Target, an AMED_5909 family protein from Amycolatopsis: MNTKTEPQTLRAAHDTASGRRPAPDANLSAWLAFHQSNARMYRTVADVDRGHHHEALYWVGYETRKAGEVSARIEAEKAKHN

Starting nanobody (VHH): EVQLLESGGGLVQPGGSLRLSCAASGFTGGYSYMYWVRQAPGKGPEWVSTIKNSGGNTYYADSVKGRFTISRDNSKNTLYLQMNSLRAEDTAVYYCAKLEIRGPAELSEYRGQGTLVTVSS

Structure prediction before any mutation:
């Protein structure tokens, strides 16, 4: 098992996140998956890009918070259809 | 519950200095880091500096190295950011934040309300 295809640097992680960003009108589940996968990616990057460990950890926190905001929007949308 | 409250922002001339403070309370167990992040109007967030909760090691973004100093006074539960040689591009809302890591999939991020720093002649 080789992690060469996963981002190995913070810059590569940023490029990957930018390249897979959903369209503005994508559904909330697509946005949730996007932020969750970014959080996992930045967590891995924090371990392998040692010169950017703490900056990568900031982005883990950021993406985790964004995922939570999207989850709250999903719950609010469900309440509107009750 | 973790509570973070920033203060010390204001208007300053280029080349000037400011010291930001962040009063912190309600810490949980586990590994944690405290940091400053800033967001200029109309831009995305930018990590500024981190201090490790234990050991006191400090880390800085290249854009602020040599000008900014992060520090912590554990007796007062207060985080500081000393900002010297300020430039117009340092204008932003500055947020104090804490990342708690309790396991591989168990982490929490807490952020204060922010304090505005304006660097303008």
């Amino acid at each position: 098992m080789n992690t060469k295809t996963e981002p190995q640097t913070l810059r590569a992680a940023h490029d990957t996140a930018s390249g897979r960003r959903p369209a503005p009108d994508a559904n909330l589940s697509a946005w949730l998956a996007f932020h969750q996968s970014n959080a996992r990616m930045y967590r891995t990057v924090a371990d392998v890009d040692r010169g950017h460990h703490h900056e990568a950890l900031y982005w883990v926190g950021y993406e985790t918070r964004k995922a939570g905001e999207v989850s709250a929007r999903i719950e609010a949308e469900k309440a509107k259809h009750n | 519950e973790v509570q973070l409250l920033e203060s010390g922002g204001g208007l300053v001339q280029p080349g000037g200095s400011l010291r930001l403070s962040c009063a912190a309370s309600g810490f949980t167990g586990g590994y944690s880091y405290m940091y400053w992040v800033r967001q200029a109007p109309g831009k995305g967030p930018e990590w500024v500096s981190t201090i490790k909760n234990s050991g006191g090691n400090t880390y800085y973004a290249d854009s602020v190295k040599g000008r900014f100093t992060i520090s912590r006074d554990n007796s007062k539960n207060t985080l500081y950011l000393q900002m010297n040689s300020l430039r117009a591009e340092d204008t932003a809302v500055y947020y104090c934040a804490k990342l708690e890591i309790r396991g591989p999939a168990e982490l929490s991020e807490y952020r204060g309300q922010g304090t505005l720093v304006t660097v303008s002649s």

The site is mostly helical, centred on target H54 through R65. Binder Y33, W47, T50 and Y59 gather around target H54, while Y35, V37 and W47 meet target Y58. Framework P45 rests against target W59 and Y62, and CDR3 reaches from target L57 to R65.

Numbering is sequential along each chain, and residues belong to the binder unless marked as the target's. All structures and changes in binding are computed rather than measured. Each candidate is made from the template, the best design so far, and replaces it only by coming out ahead.

## Candidate 1

The mutations are G to F at position 29, K to E at 52 and E to P at 109. Only E109 has steady contacts, lying against target G61 and forming a salt bridge with target R65.

Predicted affinity is lower, and no reliable pose emerges. Proline removes the negative charge and constrains the backbone, making it the likeliest cause.

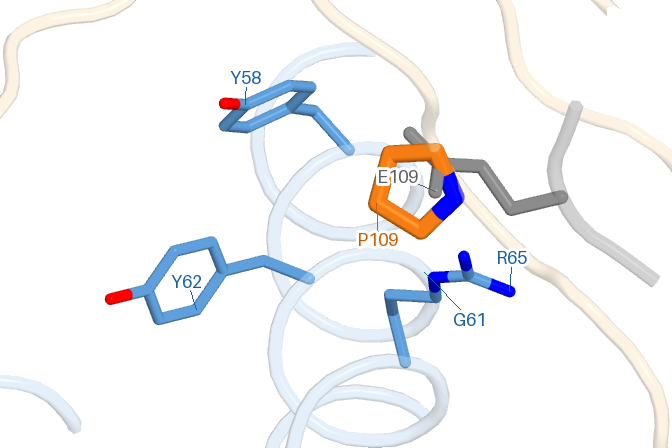
E to P at position 109 near target Y58, G61, Y62 and R65, with the old side chain gray, the new one orange and target residues blue. Each close-up shows one of several predicted models, with close polar atoms joined by dashes; the text follows the consensus of the predictions, so the two can differ.

## Candidate 2

G to F at position 29 now accompanies L to F at 99 and S to F at 108. L99 touches target L57; the others have no steady partner.

Computed binding goes down, with the pose left uncertain. Two new rings may crowd CDR3 against the helix.

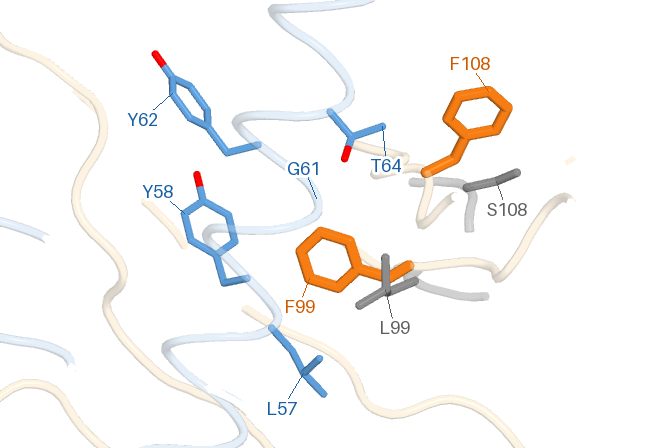
L to F at position 99 and S to F at 108, near target L57, Y58, G61 and T64.

## Candidate 3

Three loop residues without steady contacts change: G to S at position 30, G to N at 103 and A to G at 105.

Predicted binding is essentially unchanged, so the template stays. G105 just grazes target R43, suggesting that these swaps are peripheral.

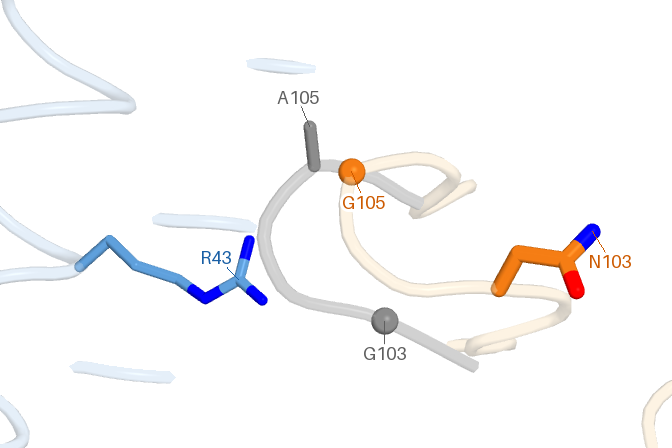
G to N at position 103 and A to G at 105, with target R43.

## Candidate 4

This candidate combines T to H at position 50, Y to N at 59 and S to A at 108. T50 and Y59, in CDR2, both lean on target H54; S108 has no steady contact.

Predicted affinity increases, and this becomes the template. H50 brushes target H54 and E55, while N59 and A108 make no lasting contact. Elsewhere, Y33 gains a hydrogen bond to target H54, and Y35 gains one to that residue's backbone. L107 picks up target L57, and W47 loses target Y58. Reshaping CDR2 may let the CDR1 tyrosines settle into better bonding positions.

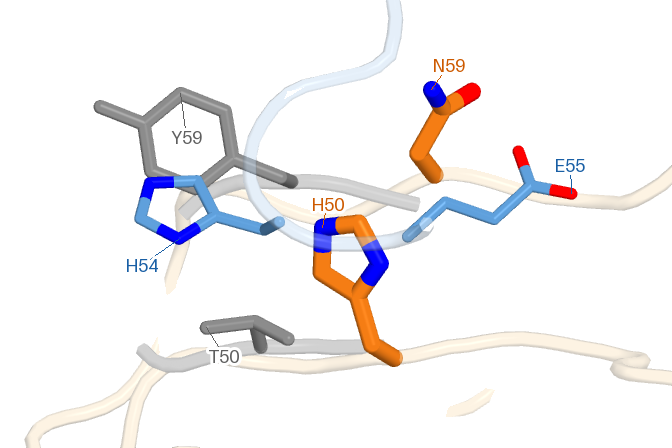
T to H at position 50 and Y to N at 59, beside target H54 and E55.

## Candidate 5

Three serines enter: G to S at position 30, Y to S at 31 and K to S at 52. None of the old residues steadily touches the target.

Computed binding goes up, and all three are kept. The serines make no steady contacts either, but H50 now sits against target H54 and L99 reaches target Y58, while P104 loses a backbone hydrogen bond to target R43. The benefit is probably indirect, through loop shape.

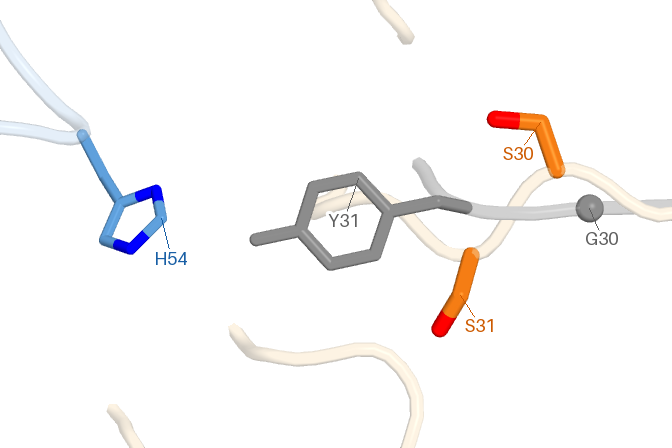
Y to S at position 31 and G to S at 30, with target H54.

## Candidate 6

The mutations are Y to D at position 35, E to R at 106 and L to T at 107. Y35 contacts target H54 and Y58, hydrogen bonding to the former's backbone. L107 covers target L57 and V60, and E106 has no steady partner.

Predicted affinity decreases sharply. D35 and R106 hold no contacts. T107 keeps a backbone hydrogen bond to target T64 but trades its hydrophobic partners for target G61. Losing both aromatic and aliphatic packing probably explains the drop.

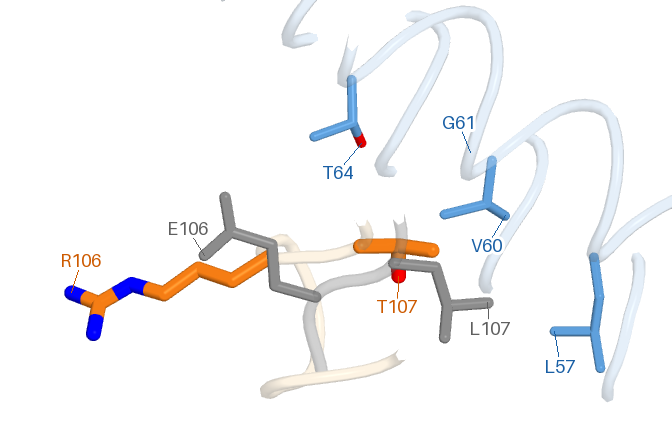
L to T at position 107 and E to R at 106, near target L57, V60, G61 and T64.

## Candidate 7

Next come Y to L at position 33, E to Q at 106 and L to Y at 107. Y33 lies against target H54 and hydrogen bonds to it, L107 covers target L57 and V60, and E106 is free.

This candidate comes out far behind in the prediction, without a dependable pose. Leucine cannot supply Y33's hydrogen bond, and tyrosine may fit poorly at 107.

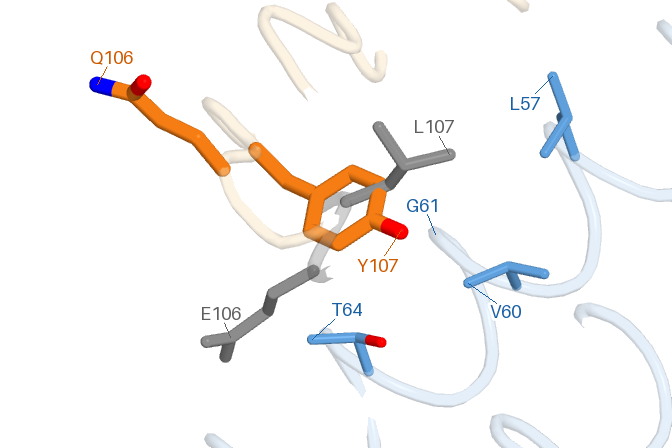
L to Y at position 107 and E to Q at 106, near target L57, V60, G61 and T64.

## Candidate 8

Each CDR receives one mutation: G to F at position 29, N to G at 53 and R to K at 102. None of these positions has a steady target contact.

Predicted affinity is much higher, giving a new template. The new residues also stay off the target, and although W47 regains target Y58, contacts hardly explain so large a gain. F29 also appeared in candidates 1 and 2, so it does not guarantee improvement.

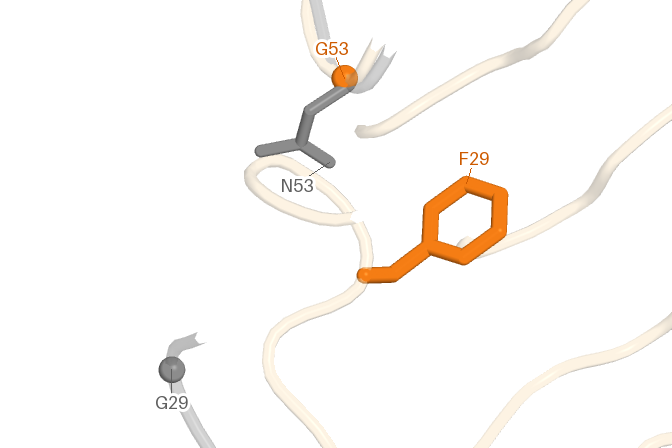
G to F at position 29 and N to G at 53, with the old binder laid onto the new pose and no target residue near enough to draw.

## Candidate 9

Here the mutations are Y to F at position 33, H to D at 50 and L to D at 107. Y33 and H50 both engage target H54. L107 touches target L57 and bonds through its backbone to target T64.

Predicted binding is greatly reduced, and the binder cannot be placed reliably. Phenylalanine lacks the hydrogen-bonding hydroxyl, and the two carboxylates may be costly to bury.

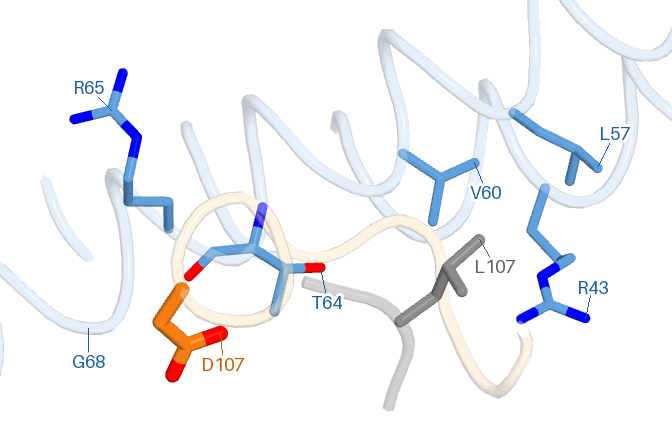
L to D at position 107, laid onto the template's pose, near target R43, L57, V60 and T64.

## Candidate 10

CDR3 takes P to N at position 104, E to G at 106 and A to K at 108. In this template E106 and A108 both rest on target T64, while P104 is free.

Computed binding holds about level, and the template is retained. N104 and G106 lack steady contacts, and K108 only skims target G61, T64 and R65. Side-chain packing at this edge seems to matter little.

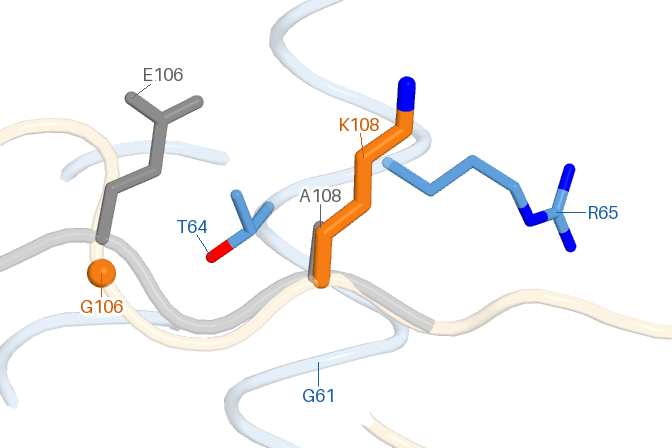
A to K at position 108 and E to G at 106, beside target G61, T64 and R65.

## Candidate 11

The mutations are Y to T at position 33, Y to F at 35 and L to R at 107. Both tyrosines hydrogen bond to target H54, and L107 contacts target L57 and T64.

Predicted affinity is far lower, and no trustworthy pose results. Losing both tyrosines' bonds is a plausible cause, as is placing a charge beside target L57.

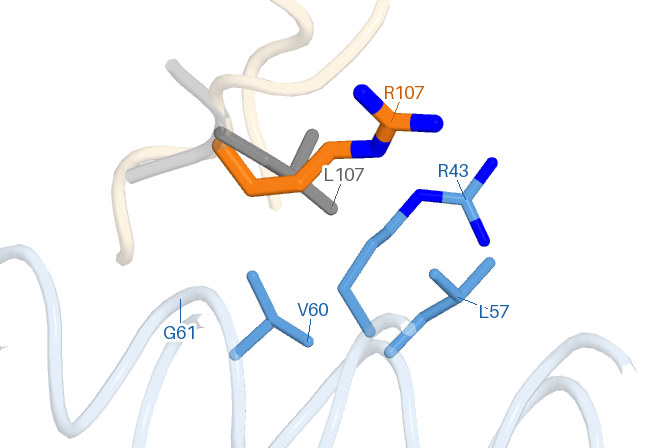
L to R at position 107, near target R43, L57, V60 and G61.

## Candidate 12

This candidate carries I to E at position 101, P to N at 104 and A to G at 105. I101 touched target L57 at the start, but none of the three has a steady contact now.

Predicted binding is improved, and the mutations join the template. No new contacts explain this. N104 and G105 each appeared in a neutral candidate, which hints at E101 or the combination without isolating either.

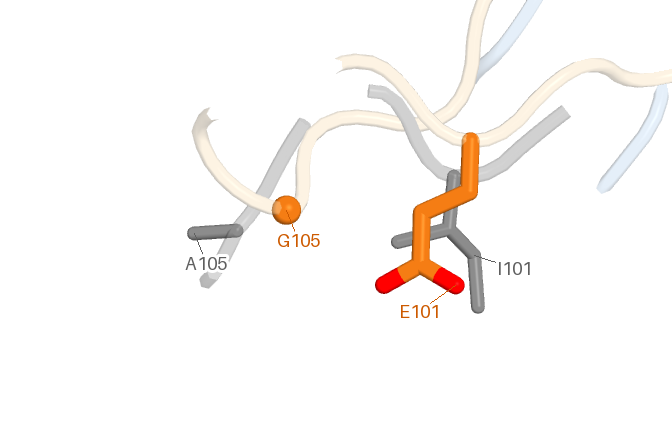
A to G at position 105 and I to E at 101, with no target residue near enough to draw.

## Candidate 13

Two reversions, H to T at position 50 and E to I at 101, accompany E to A at 109. H50 touches target H54, and E101 is free. E109 hydrogen bonds to target Y58 and G61 and pairs with target R65.

Computed binding goes down steeply. A109 keeps the backbone bond to target G61 and still packs against the helix, but loses the salt bridge and the bond to target Y58. L107 and A108 also let go of target T64. New hydrogen bonds from T50 and N59 to target E55 apparently cannot compensate.

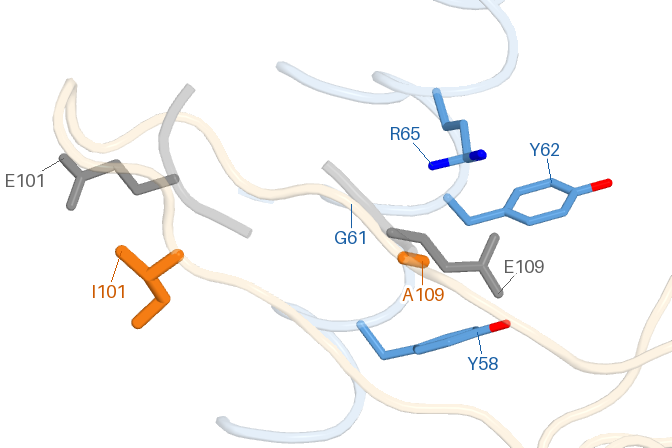
E to A at position 109 and E to I at 101, with target Y58, G61, Y62 and R65.

## Candidate 14

The mutations are Y to H at position 33, Y to K at 35 and E to R at 106. The tyrosines hold target H54, Y35 also meets target Y58, and E106 touches target T64.

The prediction puts this candidate far behind, with its pose unresolved. Lysine is probably a poor substitute for a flat ring against two target aromatics.

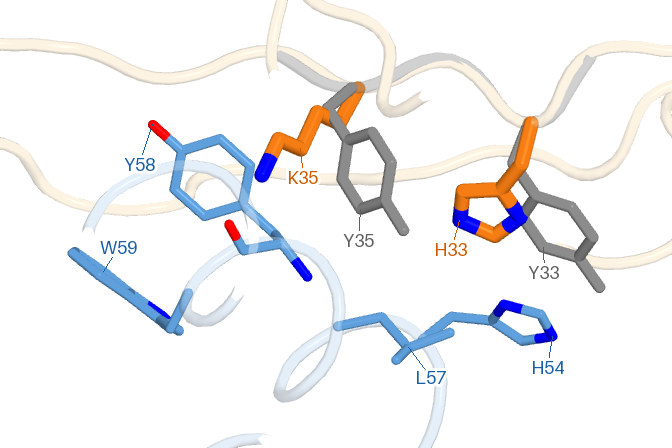
Y to K at position 35 and Y to H at 33, laid onto the template's pose, near target H54, L57, Y58 and W59.

## Candidate 15

Y to L at position 33 joins Y to Q at 35 and L to V at 107. The tyrosines bond to target H54, while L107 now has only its backbone bond to target T64.

Predicted affinity decreases greatly, and no clear pose forms. Valine could make the same backbone bond, so suspicion falls mainly on the missing tyrosines.

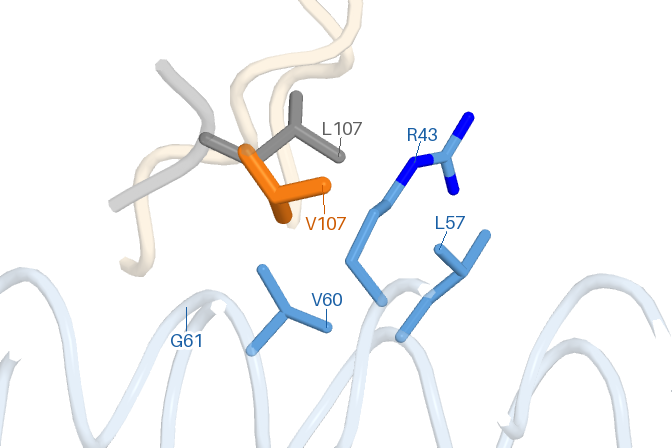
L to V at position 107, near target R43, L57, V60 and G61.

## Candidate 16

This set is Y to N at position 33, L to D at 99 and L to R at 107. Y33 engages target H54, L99 lies against target L57 and Y58, and L107's backbone bonds to target T64.

Predicted binding is strongly reduced, again without a reliable pose. Aspartate likely suits the nonpolar patch badly, and asparagine may be too short to replace Y33.

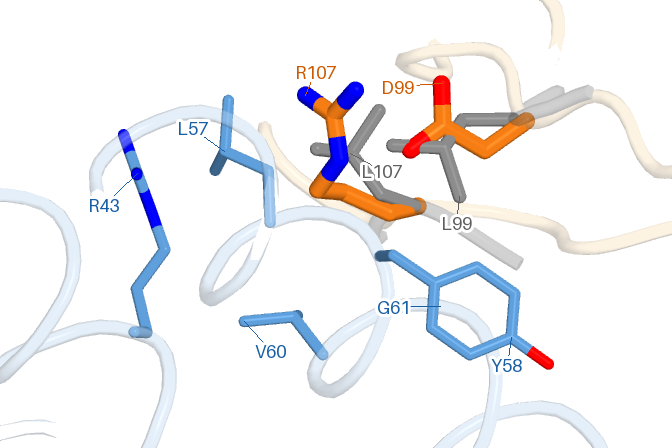
L to R at position 107 and L to D at 99, near target R43, L57, Y58 and V60.

## Candidate 17

The mutations are Y to V at position 35, L to F at 99 and A to T at 108. Y35 contacts target H54 and Y58, L99 target L57 and Y58, and A108 target T64.

Computed binding goes down a long way. F99 keeps both partners and T108 makes only glancing contacts. V35 retains target Y58 but loses target H54, which also loses Y33's hydrogen bond and H50's packing. The tyrosine at 35 may organize this whole cluster.

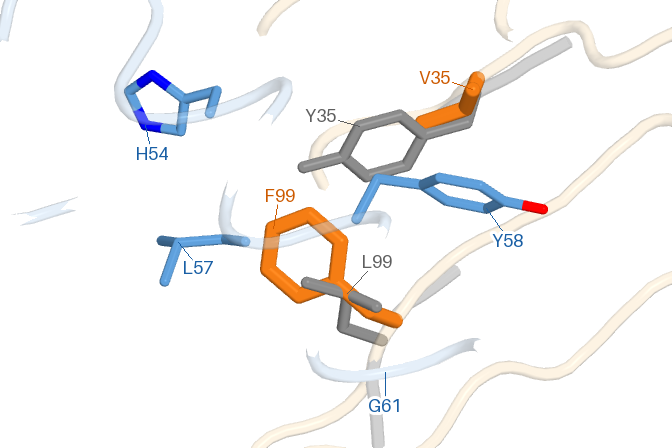
L to F at position 99 and Y to V at 35, near target H54, L57, Y58 and G61.

## Candidate 18

H to T at position 50 and N to Y at 59 restore starting residues, alongside A to K at 108. H50 touches target H54, N59 grazes target G51, and A108 meets target T64.

Predicted affinity is much lower. T50 and Y59 both contact target H54, and K108 lies along target T64 and R65, yet Y33 and Y35 lose their hydrogen bonds. This mirrors candidate 4, and since candidate 10 tolerated K108, the CDR2 pair is the likelier cause.

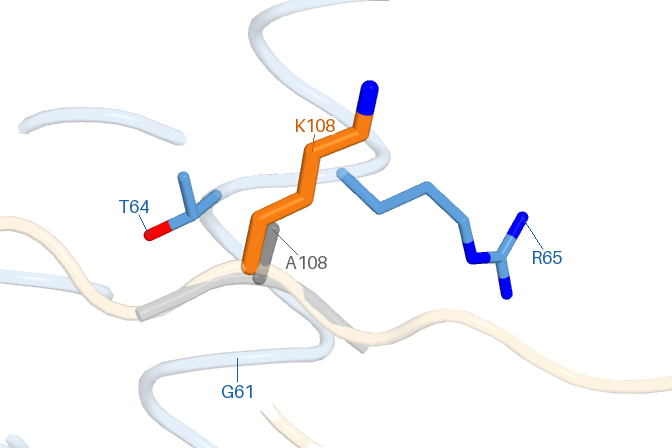
A to K at position 108, beside target G61, T64 and R65.

## Candidate 19

This candidate has H to T at position 50, L to F at 99 and E to A at 109. H50 meets target H54, L99 target L57 and Y58, and E109 target Y58, G61 and R65.

It comes out far behind in the prediction, with no settled pose. Each mutation has appeared in another losing candidate; removing E109's polar bonds plausibly contributes.

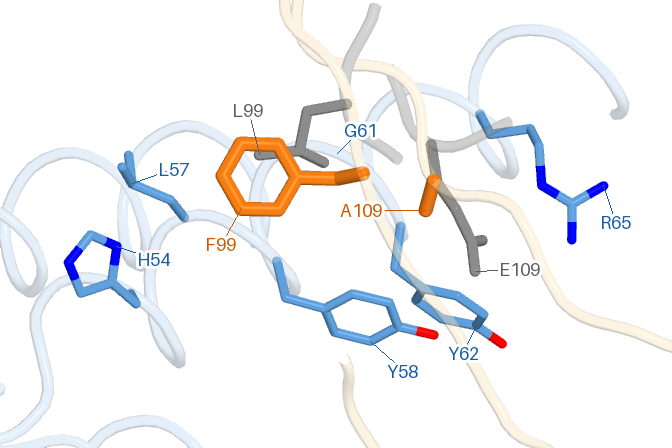
E to A at position 109 and L to F at 99, near target L57, Y58, G61 and R65.

## The resulting design

The best design is candidate 12, which also carries the mutations of candidates 4, 5 and 8. Its predicted affinity is far higher than the starting design's, and its interface is modelled with confidence.

Final sequence: EVQLLESGGGLVQPGGSLRLSCAASGFTFSSSYMYWVRQAPGKGPEWVSHISGSGGNTNYADSVKGRFTISRDNSKNTLYLQMNSLRAEDTAVYYCAKLEEKGNGELAEYRGQGTLVTVSS

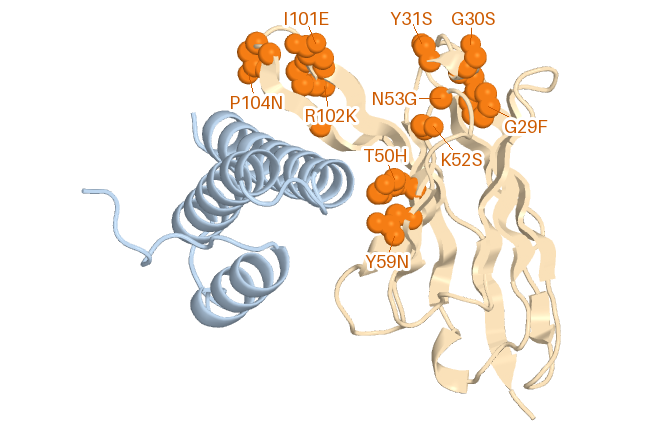
The whole final complex, target pale blue and binder pale orange, with side chains that differ from the start as orange spheres.

## What this target wants

The predictions favor tyrosines at binder positions 33 and 35, both packing against and hydrogen bonding to target H54. H50 with N59 appears to support that arrangement better than T50 with Y59. Nonpolar V37, P45, W47 and L99 cover target L57, Y58, W59 and Y62, although the three framework residues were never varied. Farther along the helix, glutamate at 109 bonds to target Y58 and pairs with target R65, while L107's backbone holds target T64.

The predictions disfavor replacing either tyrosine, L99, L107 or E109, or adding charge to the packed centre. Every such candidate fell behind, though mutations always came in threes, so individual blame is inferred. The room for improvement in predicted binding lies in CDR2 and in loop positions with little direct contact, with the central residues left intact.